Researcher: The target is a YjgF-like protein from Dikarya: MSDSKTQKDDEISTNRMPIQHYQTSNPYESEFGYSRAIRKGPYIFVSGTTSIEPSTGVLLHPTSAYLQSIQIFEEIIRAITALGGSKDDVVRLKLFVRDDEDGSDVGRAMKEVFGSVRPAATMILGVKFVNPDMRVEIEADAVMG

The starting design is a 76-residue minibinder: MDVEEALKTIEGVKKLRKYISKELDEIALELIAYVEKNFGGEEKAKGKEAVAKVFISLQEEVARASVEREKELEAQ

How does it sit?

Modeller: Every structure and binding effect here is computed, not measured. The binder's second and third helices lie against a target loop spanning E53 to S64 and the adjoining helix. Centrally, binder D25 hydrogen-bonds to target H61 and T63. Farther out, binder K18, E36 and K48 form salt bridges with target D133, R108 and E112, respectively.

Researcher: Binder E60, in helix 3, rests against target E53. Is E60K an upgrade?

Modeller: Yes, a predicted upgrade, and it becomes the parent. The lysine forms a salt bridge with E53, though it nears target R78. Ending the repulsion between neighbouring acids probably helps.

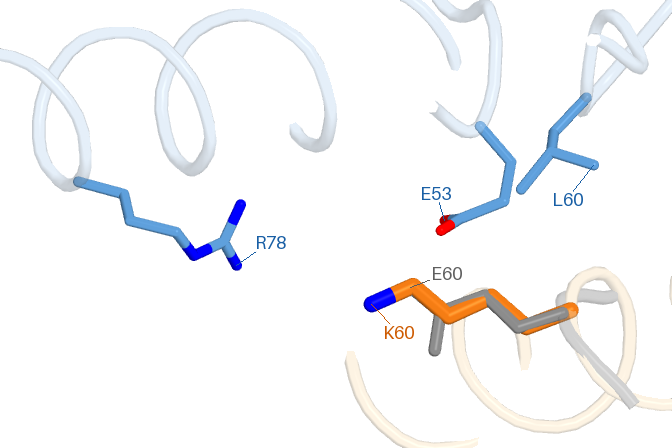
E60K beside target E53, L60 and R78, with the old side chain gray, the new one orange and target residues blue. Dashes in these pictures mark polar contacts in a single prediction; a bond that most other predictions lack is treated as absent in the text.

Researcher: In helix 3, binder I56 contacts target Q71, A63 meets target T56 and V58, and R64 grazes T56. Is predicted binding diminished with I56S, A63W and R64N together?

Modeller: Yes, greatly. S56 hydrogen-bonds to target H61 and Q71, and W63 and N64 keep their predecessors' neighbours, but binder R17 loses target V58. Tryptophan may crowd the loop, though no mutation is isolated.

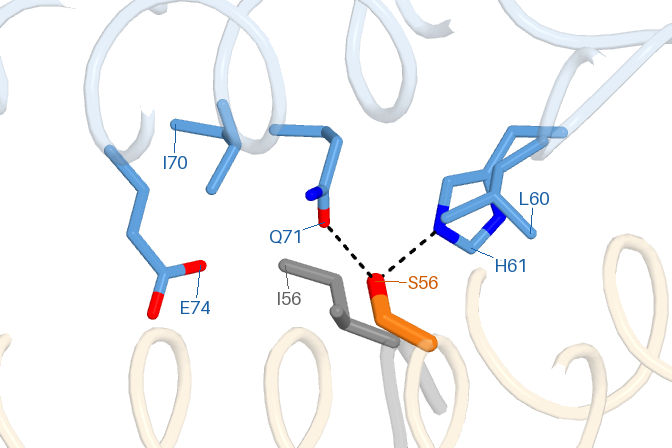
I56S with target L60, H61, I70, Q71 and E74.

Researcher: Binder K48, in helix 3, pairs with target E112. Is modelled binding lost with K48Q?

Modeller: It is predicted to decline sharply. Glutamine only skims target Y66, R108 and E112. A neutral amide cannot replace the salt bridge, which appears important.

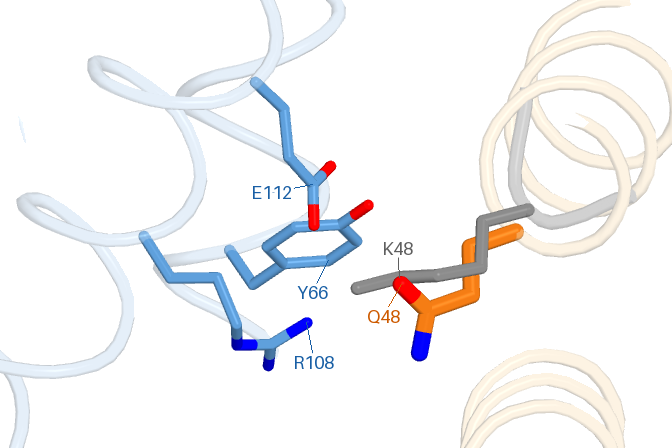
K48Q with target Y66, R108 and E112.

Researcher: Binder S21, in helix 2, touches target P62. How does S21F affect the computed favourability of binding?

Modeller: It goes up, and the mutation is kept. Phenylalanine covers target V58, L60 and P62, and binder Q59 gains hydrogen bonds to target H61, although K60's salt bridge goes. A ring probably suits this nonpolar patch better than a small hydroxyl.

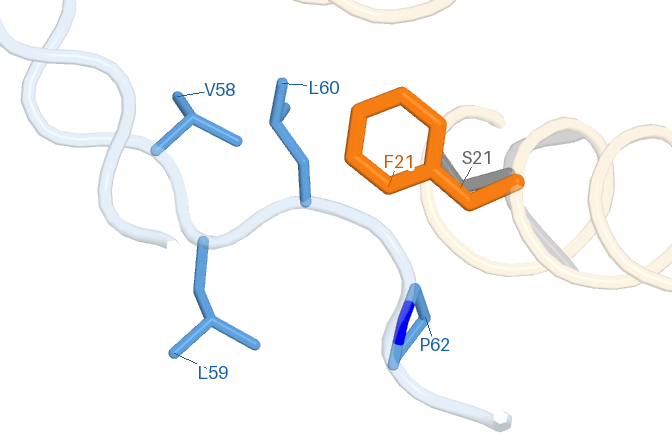
S21F with target V58, L59, L60 and P62.

Researcher: Binder F55, in helix 3, just brushes target H61. Does F55L improve the design?

Modeller: No, it is a predicted downgrade. Leucine makes no lasting target contact. Losing such a faint touch hardly explains the result; phenylalanine might support the binder's own packing.

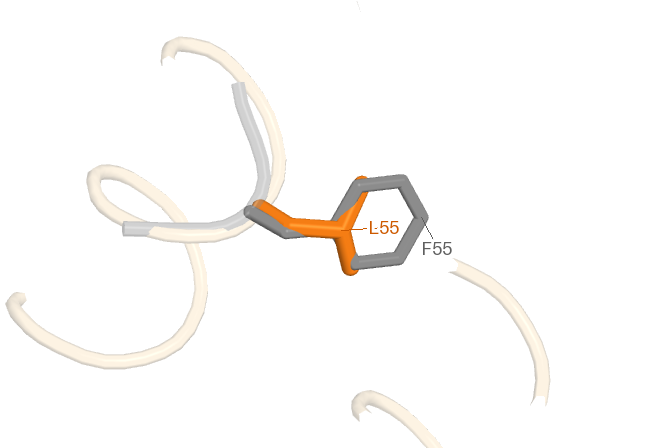
F55L, with no target residue close enough to draw.

Researcher: Binder K22, in helix 2, lies against target T63. Does K22T diminish expected binding?

Modeller: No, it is about the same, and the parent stays. Threonine also reaches T63, suggesting this contact needs no charge.

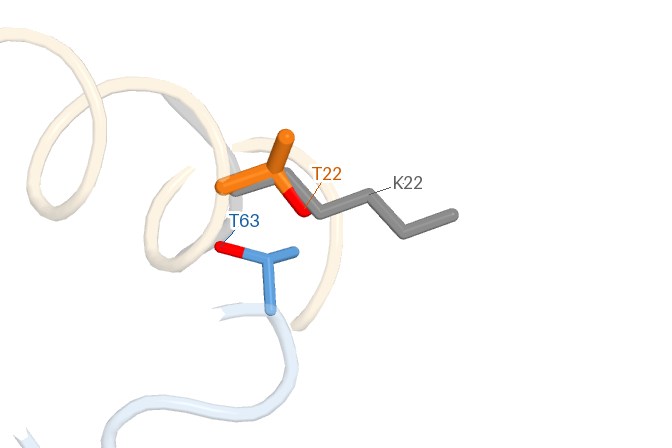
K22T with target T63.

Researcher: Binder A28 grazes target L67, binder Q59 contacts target L60 and hydrogen-bonds to H61, and binder A63 meets target T56 and V58. Is predicted binding lost with A28M, Q59N and A63L?

Modeller: It falls steeply in the prediction. M28 settles against L67 and L63 reaches target E53, but the shorter N59 scarcely meets H61, and binder D25 loses its bonds to target T63. Disturbing this central network may outweigh the added packing, but blame cannot be divided here.

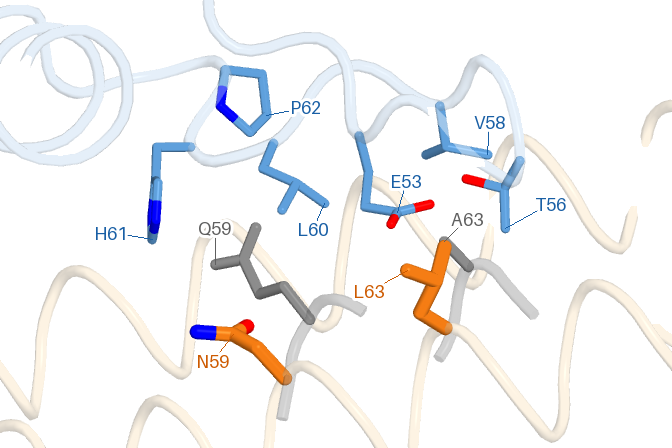
A63L and Q59N with target E53, T56, V58, L60, H61 and P62.

Researcher: Binder D25, in helix 2, hydrogen-bonds to target H61 and T63 and touches L67. What does D25Y do to computed binding favourability?

Modeller: It goes far down. Tyrosine lies against target T63, S64 and L67 without those hydrogen bonds, and binder K48's salt bridge disappears. The compact carboxylate probably fits polar groups that a bulky ring cannot satisfy.

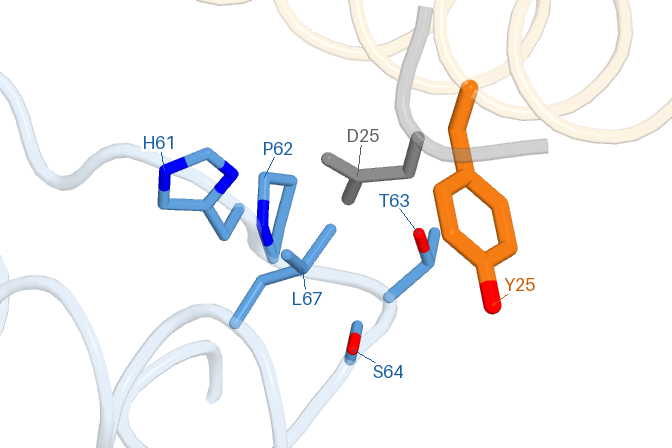
D25Y with target H61, P62, T63, S64 and L67.

Researcher: The parent's K60 leans on target E53. Is K60R an upgrade?

Modeller: More of a sidegrade, as modelled, so lysine stays. Arginine forms a salt bridge with E53 but approaches the target's positive R78, and these may offset each other.

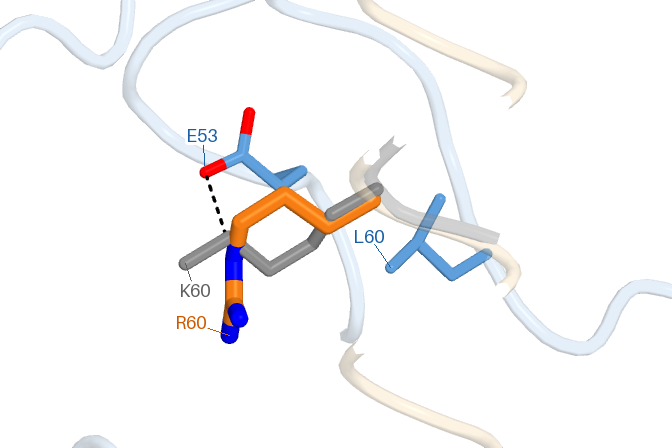
K60R with target E53 and L60.

Researcher: Returning to binder D25 and its bonds with target H61 and T63, is predicted binding diminished in the D25F variant?

Modeller: Yes, severely. No reliable placement of the binder emerges, so new contacts cannot be described. Phenylalanine's side chain cannot make aspartate's hydrogen bonds, a plausible cause.

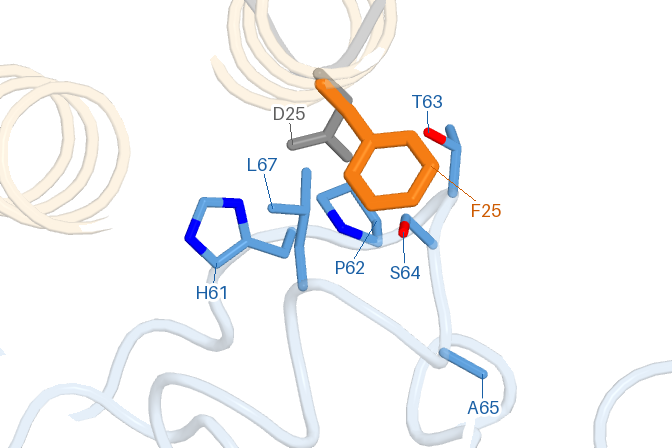
D25F laid onto the parent's pose, with target H61, P62, T63, S64, A65 and L67.

Researcher: K60M removes the binder's charge where it touches target E53. Is modelled binding lost?

Modeller: No, it's preserved, and the parent is unchanged. Methionine still contacts E53. Avoiding an acid here seems to matter more than supplying a positive charge.

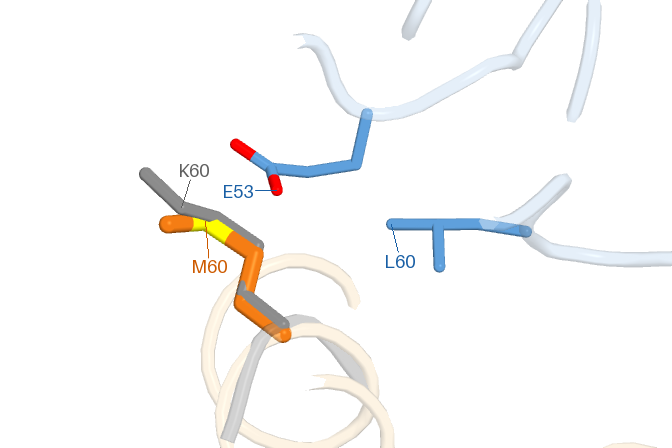
K60M with target E53 and L60.

Researcher: Binder T9, in a loop, has no stable target contact; K18, in helix 2, pairs with target D133; and R64 grazes target T56. How do T9S, K18F and R64K affect predicted binding favourability?

Modeller: It rises, and all three join the parent. S9 stays out of the interface, F18 lies against target P62, T63 and D133, and K64 settles onto T56. Binder K60 regains its salt bridge. The ring's broader packing may repay the lost D133 pairing, but no single mutation can take the credit.

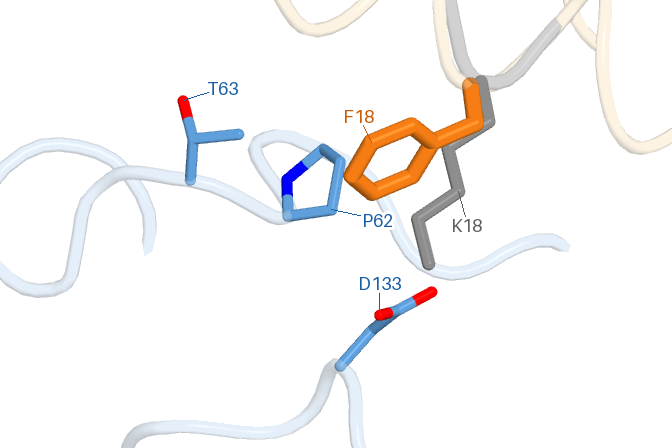
K18F with target P62, T63 and D133.

Researcher: Binder K64 now rests on target T56. Is K64L a step up?

Modeller: A step sideways in the prediction, so K64 remains. Leucine keeps the T56 contact, which probably relies on side-chain carbons rather than charge.

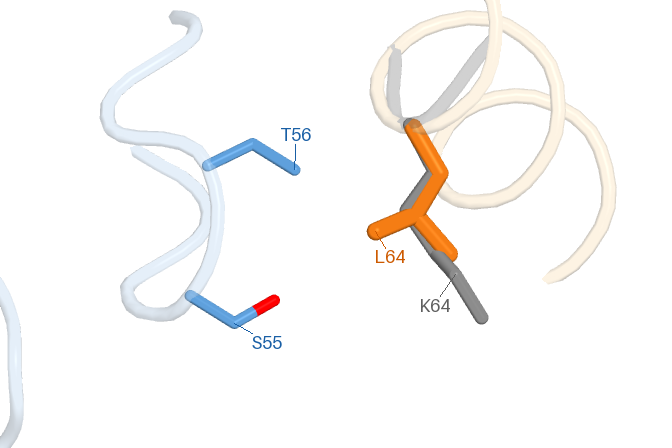
K64L with target S55 and T56.

Researcher: Binder F21 covers target V58, L60 and P62. Does F21H weaken predicted binding?

Modeller: No, it is essentially undiminished, though F21 stays. Histidine retains only P62, while binder E36 gains a salt bridge with target R108. A ring against the proline may be enough.

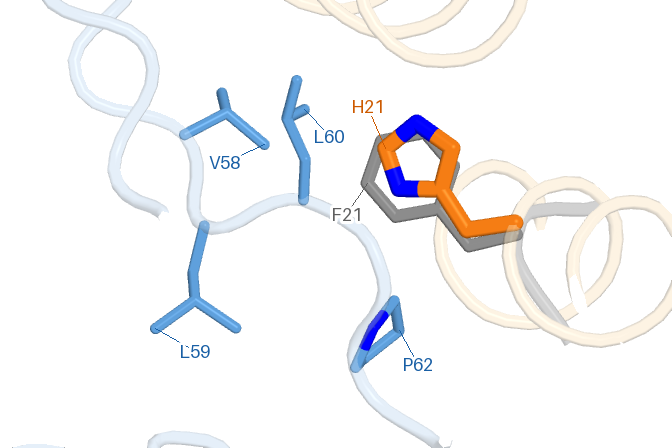
F21H with target V58, L59, L60 and P62.

Researcher: Binder K22 still touches target T63. Is any computed binding lost with K22Q?

Modeller: No, it holds about level, and the parent stands. Glutamine touches T63 too, so this position appears tolerant.

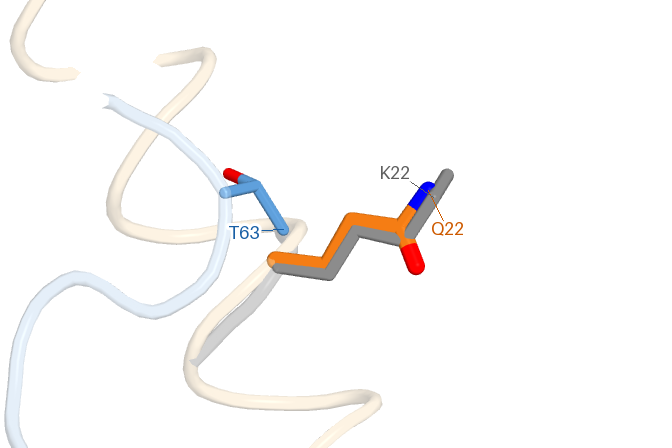
K22Q with target T63.

Researcher: Binder Q59, in helix 3, lies along target L60 and H61, hydrogen-bonding to the histidine's side chain and backbone. How does Q59M affect expected binding favourability?

Modeller: It is practically unaffected, and Q59 is retained. Methionine keeps the packing without the hydrogen bonds, suggesting that reach and shape matter more here than polarity.

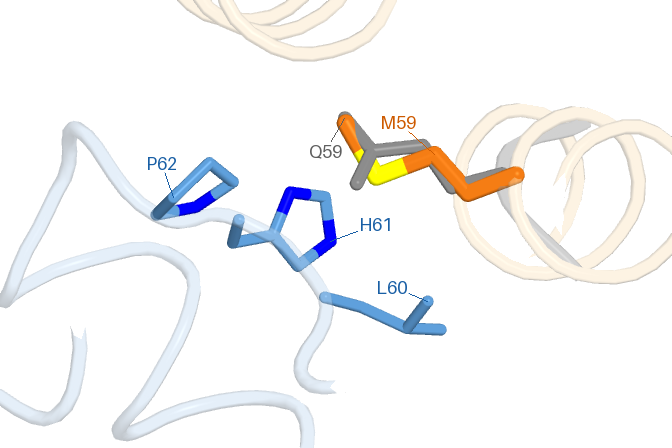
Q59M with target L60, H61 and P62.

Researcher: Binder F18 meets target P62, T63 and D133, F21 covers target V58, L60 and P62, and F55 brushes target H61. Is combining F18A, F21K and F55L an upgrade?

Modeller: No, a large predicted downgrade. A18 no longer holds the target. K21 keeps V58 and P62 and hydrogen-bonds to the target's L59 backbone, while L55 only skims H61. Removing both rings around P62 probably hurts, but F55L is unfavourable alone and may contribute.

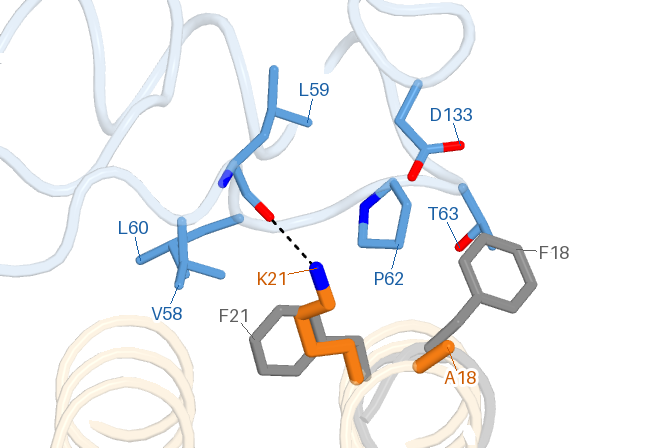
F21K and F18A with target V58, L59, L60, P62, T63 and D133.

Researcher: Binder A63 sits against target T56 and V58. Is predicted binding diminished with A63L alone?

Modeller: Yes, greatly. Leucine adds contact with target E53, but binder F21 loses V58, Q59 loses target L60, and K60's salt bridge breaks. The larger side chain probably wedges the surfaces apart, which also fits both combined variants that enlarge this residue.

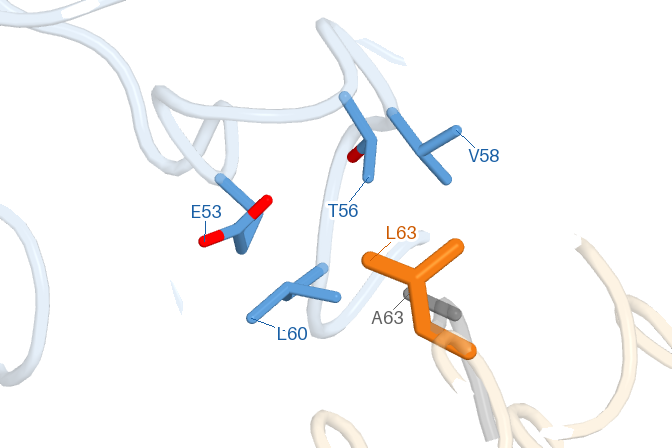
A63L with target E53, T56, V58 and L60.

Researcher: Which design comes out best?

Modeller: The one carrying T9S, K18F, S21F, E60K and R64K. It is predicted to bind far better than the start, with a confidently modelled interface: MDVEEALKSIEGVKKLRFYIFKELDEIALELIAYVEKNFGGEEKAKGKEAVAKVFISLQKEVAKASVEREKELEAQ

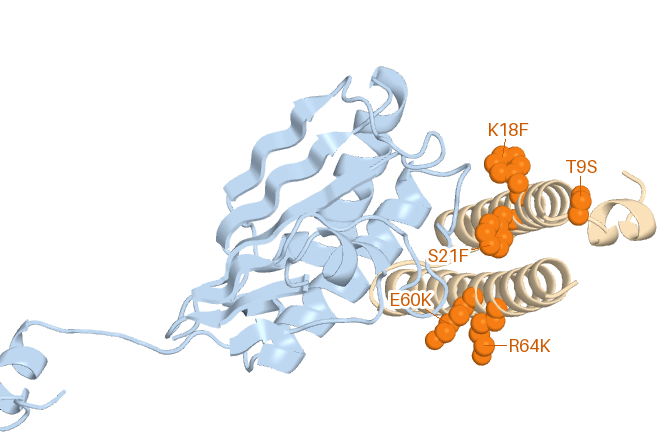
The final complex, with the target pale blue, the binder pale orange and side chains that differ from the start as orange spheres.

Researcher: What does this target want from a binder?

Modeller: The predictions favor aspartate at binder position 25 for target H61 and T63, lysine at 48 for target E112, and a small alanine at 63 against target T56 and V58. Around target P62 they favor a ring at 21 and, less certainly, at 18. Position 59 suits a long glutamine or methionine, and 60 a positive or neutral side chain facing target E53. Positions 22 and 64 tolerate the single swaps tried. Avoid an acid at 60, aromatics at 25, bulk at 63, losing the charge at 48, and trading F55 for leucine.